# Nanobody variants against Orientia SdhE

A lone tyrosine on a loop stands out in an otherwise helical site on the target, the FAD assembly factor SdhE from Orientia. The binder is a nanobody (VHH). All structures and binding effects here are computed, and however believable they look, none has been measured.

Target sequence: MNKDEKQRIIKRLIYRATYRGCKESDLLLSQFLSKHLEFLSDKELLDFALILDCDDKDIYEWTTNKKPSPKHLNKKLISMLKSINTV

Starting nanobody: QVQLVESGGGLVQPGGSLRLSCAASGFTFSSYIMYWVRQPPGKGLEWVSGIWPRRKISIYADSVEGRFTIIRDNDKKMVYLQMTSLKTEDTAVYYCAKGLFFANPKGLDYEGQGTQVTVSS

Structure prediction before any mutation:
Amino acid sequence: MNKDEKQRIIKRLIYRATYRGCKESDLLLSQFLSKHLEFLSDKELLDFALILDCDDKDIYEWTTNKKPSPKHLNKKLISMLKSINTV
Amino acid sequence: QVQLVESGGGLVQPGGSLRLSCAASGFTFSSYIMYWVRQPPGKGLEWVSGIWPRRKISIYADSVEGRFTIIRDNDKKMVYLQMTSLKTEDTAVYYCAKGLFFANPKGLDYEGQGTQVTVSS
Repeated sequence: MNKDEKQRIIKRLIYRATYRGCKESDLLLSQFLSKHLEFLSDKELLDFALILDCDDKDIYEWTTNKKPSPKHLNKKLISMLKSINTV
Repeated sequence: QVQLVESGGGLVQPGGSLRLSCAASGFTFSSYIMYWVRQPPGKGLEWVSGIWPRRKISIYADSVEGRFTIIRDNDKKMVYLQMTSLKTEDTAVYYCAKGLFFANPKGLDYEGQGTQVTVSS
């Protein structure tokens, strides 16, 4: 992935994570990106985009252990999301 | 005590350039995302740019992308905003801010008085 392409992806990820219209999802996802974004590989950036394609309710239920996340989603990223606001 | 001290503002003509500086102290500078935000006359705060702690990620508002560059020096605890191709719409008080996570301008930590940039013929 070239530098310009990666920057466009990152800008979209930040926008999509910050402006979902649900305060809990906005906070969880923006905190994740603030803490981890610089350390994500190119593959992990694309895998995070797949998580953002999912509904906020599903993301909430996966990250609060109400149901298992789908097999096609990156388990490491889901685990990292679970650790952001553990209650 | 947290301090953010902005400087480098001034009066410039359209098409001109300025470099703003922000001196930071009283916190672990290398742990924070650093931001520039601005307040145009009679308007609220608007986000301009942000830079992640390791300098690998910088983001810009659409209105300034390609014209402004955010720079940080973690050793000197400095943040800069290199502004080029300045327009009258860039007239504002510019503030340096810090945050642990990306948030709207009201959710960021401000400590300085800002620095005035005026772009006028």

Numbering runs sequentially along each chain and follows no antibody scheme. Every substitution is in the nanobody, and each variant is compared with the parent sequence, meaning the best design up to that point.

## 1. F101->S

F101->S trades an aromatic ring in CDR3 for a small polar side chain. The starting design has no reliable placement on the target, so the partners of F101 are unknown. The variant ranks about the same and is not kept. Its placement is also uncertain, so it says little about this position.

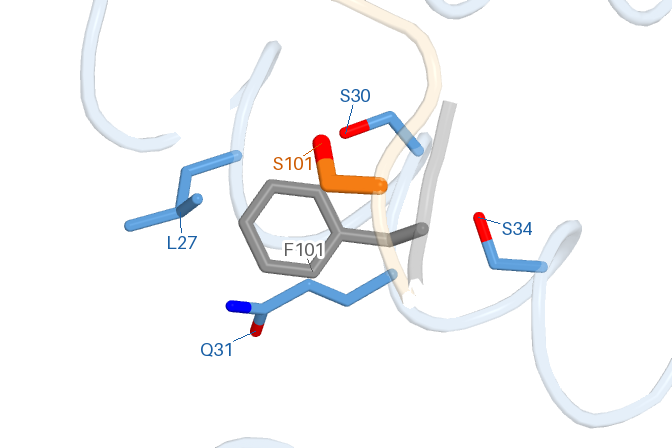
F101->S, with the old side chain in gray, the new one in orange, and target residues L27, S30, Q31 and S34 in blue. In every panel, a dashed line is a polar contact in that particular model; only those that persist from model to model count as bonds in the text.

## 2. W52->K

In CDR2, W52->K replaces a tryptophan of undetermined contacts with a flexible cation. The variant underperforms in silico. Neither design settles convincingly on the target, so the loss of a broad aromatic surface is only a possible cause.

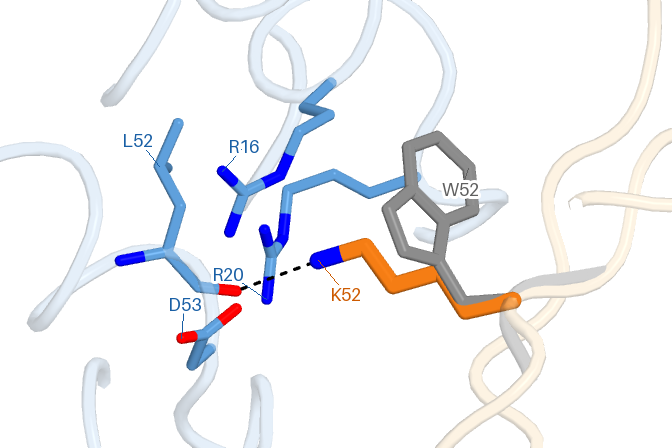
W52->K near target R16, R20, L52 and D53, with the old binder laid onto the new pose.

## 3. I33->Q

I33->Q puts an amide in place of a CDR1 isoleucine whose partners are likewise unknown. Predicted affinity is essentially unchanged. The modelled complex is still too uncertain to interpret, and the start remains the parent sequence.

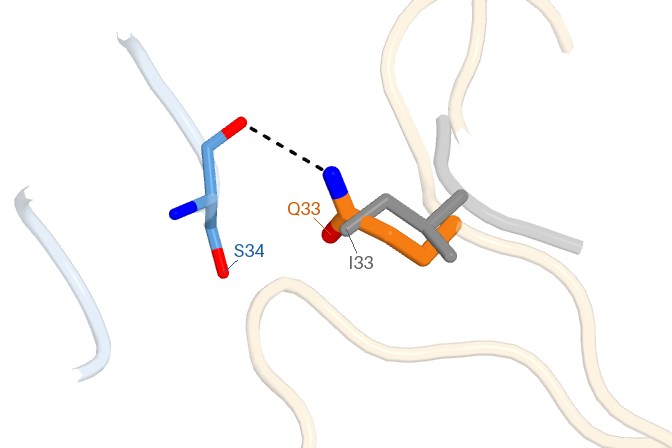
I33->Q beside target S34.

## 4. I57->L

I57->L moves the branch point of a CDR2 side chain that has no assignable contacts. The variant ranks far better and becomes the parent sequence. The nanobody now docks in a well-defined way, with L57 against target I10, L37 and E38. Since the two isomers share size and nonpolar character, shape is the likely cause: branching farther from the backbone may fit this patch better.

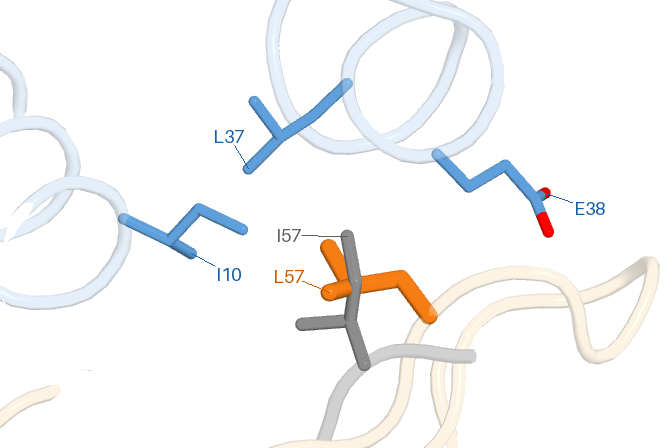
I57->L with target I10, L37 and E38.

## 5. R55->Y

R55->Y exchanges a positive charge in CDR2 for an aromatic ring. The arginine hydrogen-bonds through its backbone to target E38. This variant is expected to be a weaker binder and is set aside. Tyrosine keeps the same bond, so direct contacts do not explain the drop, although a longer-range attraction to the acidic E38 may be lost.

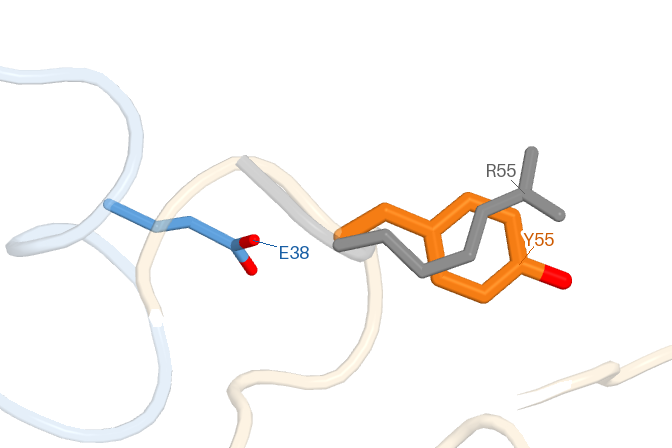
R55->Y next to target E38.

## 6. L57->Y

L57->Y enlarges the side chain that rests on target I10, L37 and E38. By the score, the result is inferior to the parent sequence. Y57 keeps those partners and also reaches target K6, but its surroundings shift. Binder K56 leaves target F39 and comes close to the like charge of K6, while binder Y60 loses its backbone hydrogen bond to target K11.

In exchange, binder K56 gains a hydrogen bond to the backbone of target E38, and binder E65 moves away from the similarly charged target D4. On balance, the larger ring seems to disturb the seating of the loop.

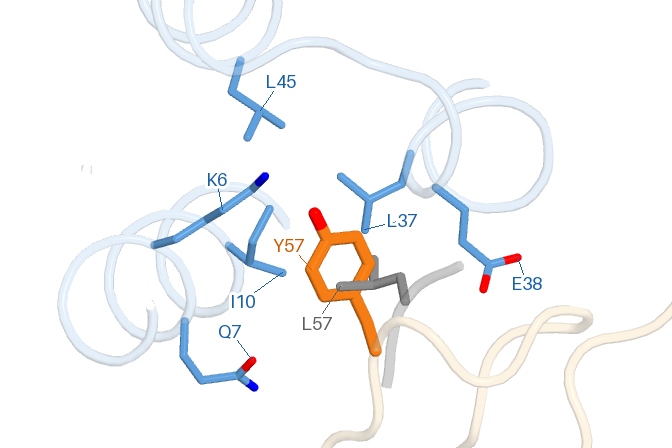
L57->Y among target K6, Q7, I10, L37, E38 and L45.

## 7. I59->L

I59->L alters a residue just past CDR2 that only grazes target Q7, I10 and I14. The two designs perform about equally in silico, and isoleucine stays. Leucine sits more firmly against Q7 and I10, but the salt bridge from binder E65 to target K11 disappears. The gain and loss may offset each other.

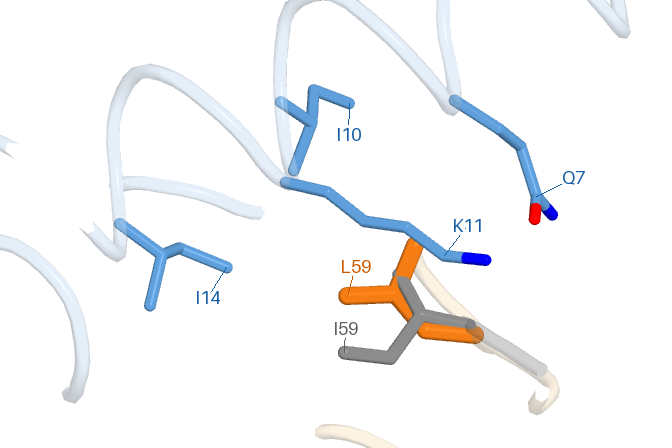
I59->L alongside target Q7, I10, K11 and I14.

## 8. A103->K

A103->K adds length and charge in CDR3, where alanine just brushes Y19, the target's loop tyrosine. The ranking hardly moves, and the parent sequence stands. Lysine finds no lasting partner on the target, which suggests that it points into solvent at little cost.

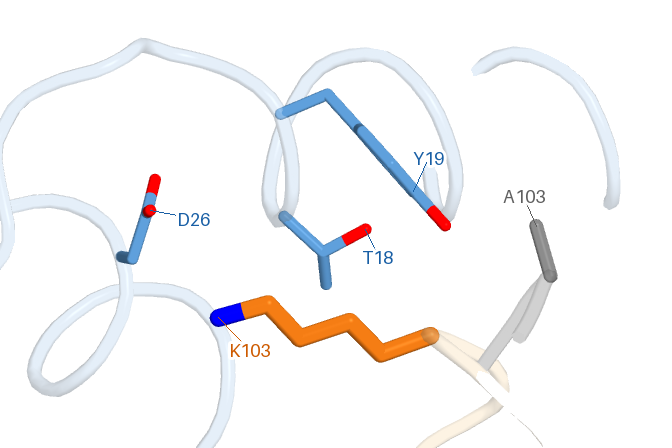
A103->K with target T18, Y19 and D26.

## 9. I59->N

I59->N places a polar amide where isoleucine lightly meets target Q7, I10 and I14. Predicted affinity is far lower. The nanobody no longer has a dependable docked position. Given that leucine is tolerated, nonpolar character appears to matter here, whether for covering the target helix or for supporting the nanobody's own strand.

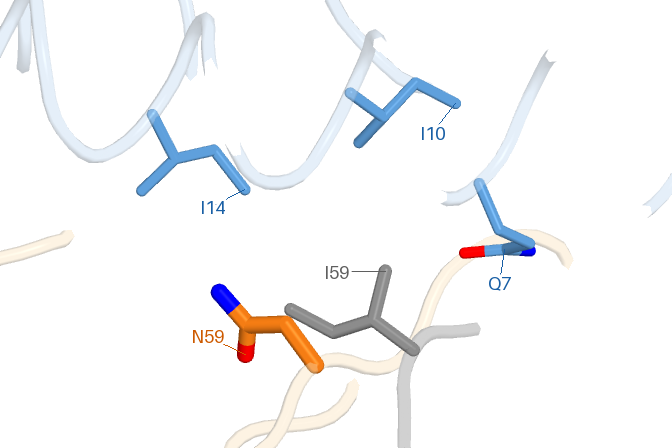
I59->N near target Q7, I10 and I14.

## 10. L57->R

L57->R brings a positive charge to the position lying against target I10, L37 and E38. The variant ranks far worse, and its placement becomes unreliable. Although E38 offers an opposite charge, a long, strongly hydrated side chain is probably a poor match for the nonpolar I10 and L37. Leucine is retained.

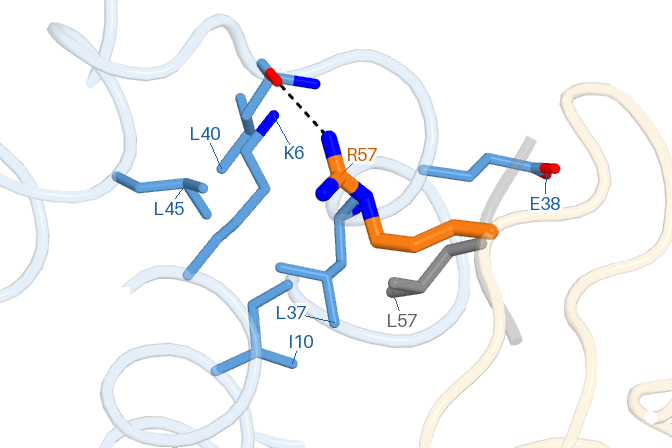
L57->R with target K6, I10, L37, E38, L40 and L45.

## 11. F101->V

F101->V shrinks a CDR3 residue that, in the current parent sequence, leans on target I14. The variant outperforms that parent in silico and is carried forward. Valine contacts target I14, S30 and L33, and its backbone hydrogen-bonds to S30 and S34. Neighboring binder L100 also settles onto target S34. A compact hydrophobic side chain plausibly lets the main chain approach the helix more closely than a phenyl ring allows.

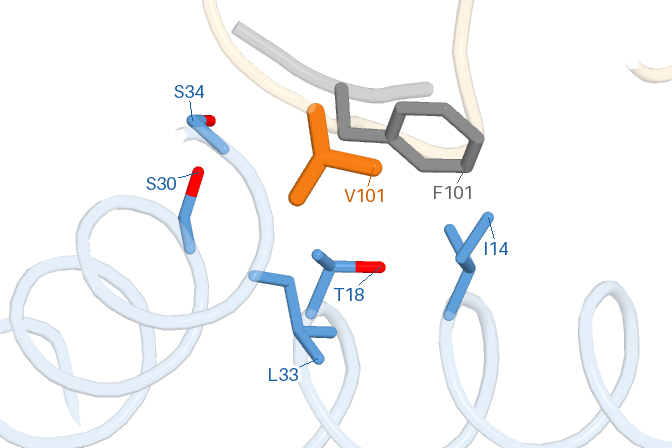
F101->V among target I14, T18, S30, L33 and S34.

## 12. A103->L

A103->L adds nonpolar bulk to an alanine that now rests against target Y19. The variant is expected to bind about as well as the parent sequence and is not adopted. Leucine contacts target I14 instead, while binder F102 closes onto target T18. The loop seems to trade one set of contacts for another of similar worth.

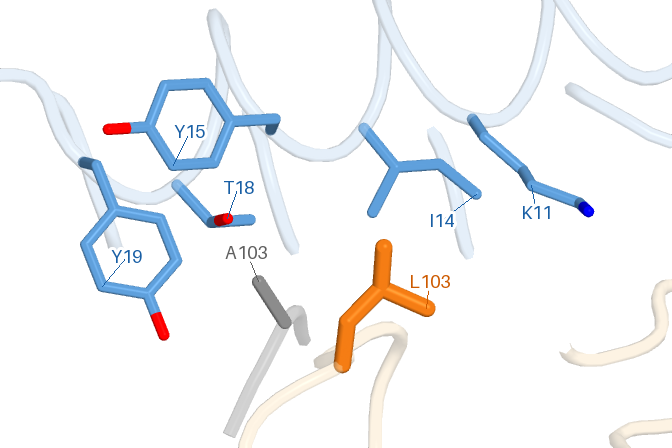
A103->L with target K11, I14, Y15, T18 and Y19.

## 13. F102->L

F102->L removes a CDR3 ring that makes only glancing contact with target I14 and T18. By the score, the designs are roughly level, so the parent sequence is unchanged. Leucine is just as loosely engaged, skimming target T18 and S30. Neither hydrophobic side chain appears to contribute much.

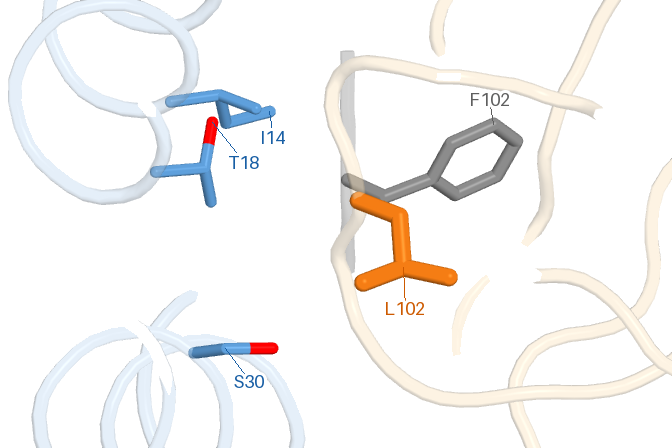
F102->L near target I14, T18 and S30.

## 14. F102->S

F102->S replaces the same ring, at the fringe of target I14 and T18, with a small hydroxyl-bearing side chain. Predicted affinity is higher, and the substitution joins the parent sequence. Serine makes the same faint contacts, and binder E65 loses its salt bridge to target K11, so the contacts do not account for the gain. A small polar residue may simply suit a position that buries little against the target.

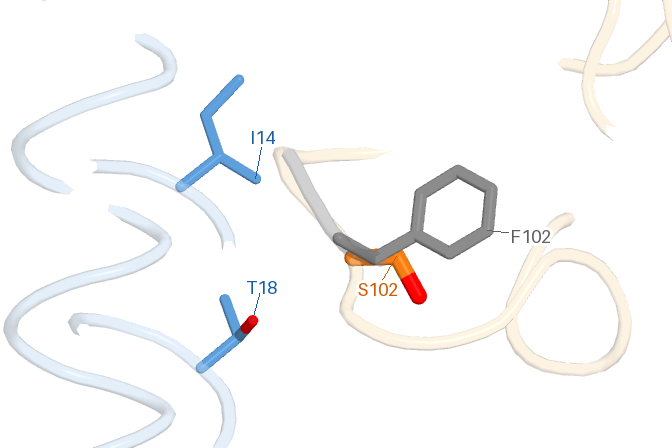
F102->S beside target I14 and T18.

## 15. W52->M

W52->M substitutes a flexible thioether for the CDR2 indole, which now lies across target I14, L37 and E38 and hydrogen-bonds to the backbone of target L33. The variant underperforms in silico by a wide margin. Methionine keeps L37 and E38 but loses I14 and the hydrogen bond. Binder I59 gains contact with target I10 and K11, and binder E65 regains its salt bridge to K11, without making up the difference. Tryptophan's value probably lies in combining a broad, rigid face with a hydrogen-bond donor.

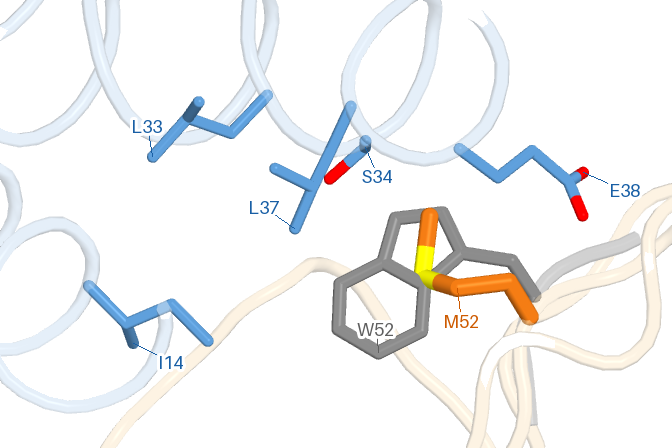
W52->M among target I14, L33, S34, L37 and E38.

## 16. V101->S

V101->S makes this CDR3 position smaller and polar. Valine nestles against target I14, L33 and S34, with its backbone bonded to S30 and S34. The variant is expected to be a much weaker binder. Serine preserves the backbone bonds and the L33 contact, but packing with I14 and S34 goes, and binder L100 also leaves S34. The hydrogen bonds alone appear insufficient without nonpolar bulk beside them.

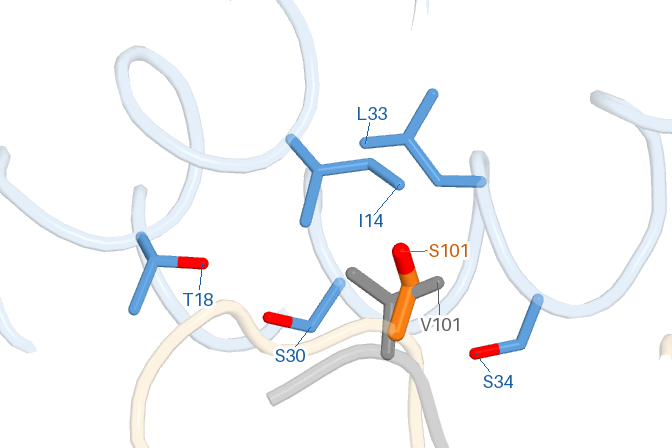
V101->S with target I14, T18, S30, L33 and S34.

## 17. V101->N

V101->N sets an amide of similar size in valine's place against target I14, L33 and S34. It is far inferior by the score, and valine stays. Asparagine merely skims target Q31, and the backbone bonds to S30 and S34 vanish. Binder L100 and A103 also lose target S34 and Y19, respectively. The cost of burying a polar amide may push much of CDR3 off the site.

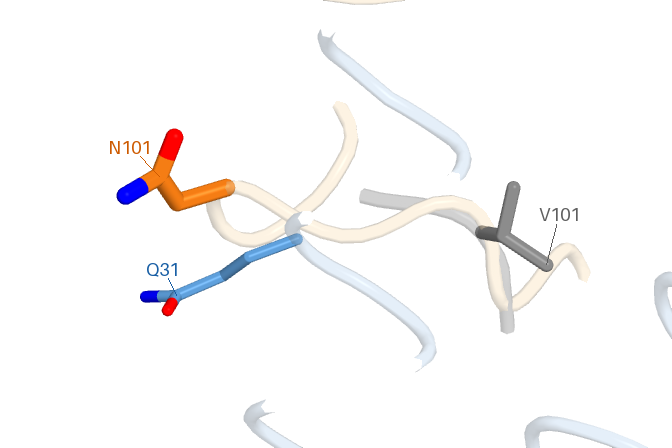
V101->N near target Q31, with the old binder superimposed on the new pose.

## What this target wants from a binder

The best design is variant 14, which carries I57->L, F101->V and F102->S. It ranks far better than the start, and its interface is predicted with confidence.

Final nanobody: QVQLVESGGGLVQPGGSLRLSCAASGFTFSSYIMYWVRQPPGKGLEWVSGIWPRRKLSIYADSVEGRFTIIRDNDKKMVYLQMTSLKTEDTAVYYCAKGLVSANPKGLDYEGQGTQVTVSS

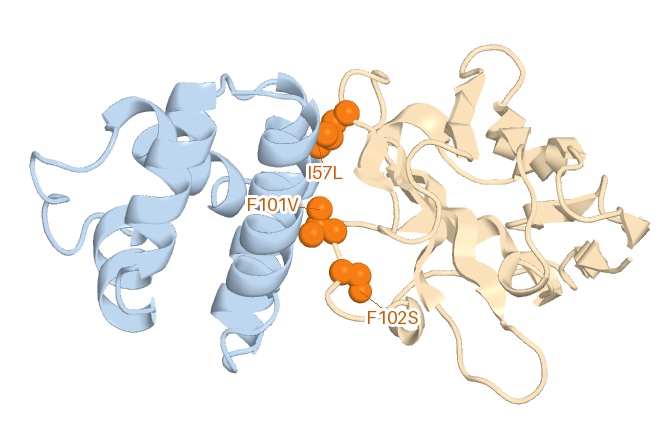
The whole final complex, with the target in pale blue, the binder in pale orange and the side chains that differ from the start as orange spheres.

The predictions favor a binder that covers target I10, I14, L33 and L37 with closely fitted hydrophobic side chains, chiefly at binder positions 52, 57 and 101. At 52 they favor tryptophan, which both packs and donates a hydrogen bond, over methionine or lysine. At 57 they favor leucine over isoleucine, tyrosine or arginine. At 101 they favor compact valine over bulky phenylalanine or polar serine and asparagine.

Around this core, the modelled interface relies on the binder's backbone. R54, R55 and K56 bond to target E38, S58 to Q7, Y60 to Q7 and K11, and V101 to S30 and S34. Binder D62 adds a salt bridge to target K11, whereas the bridge from binder E65 comes and goes without tracking the ranking.

At the edges, the predictions favor arginine over tyrosine at 55, isoleucine or leucine at 59, and serine over large hydrophobic residues at 102. Position 103, near the target's loop tyrosine, accepts alanine, lysine or leucine about equally. The changes to avoid most, by predicted affinity, are losing the indole at 52, placing isoleucine or arginine at 57, and putting a polar side chain at 59 or 101.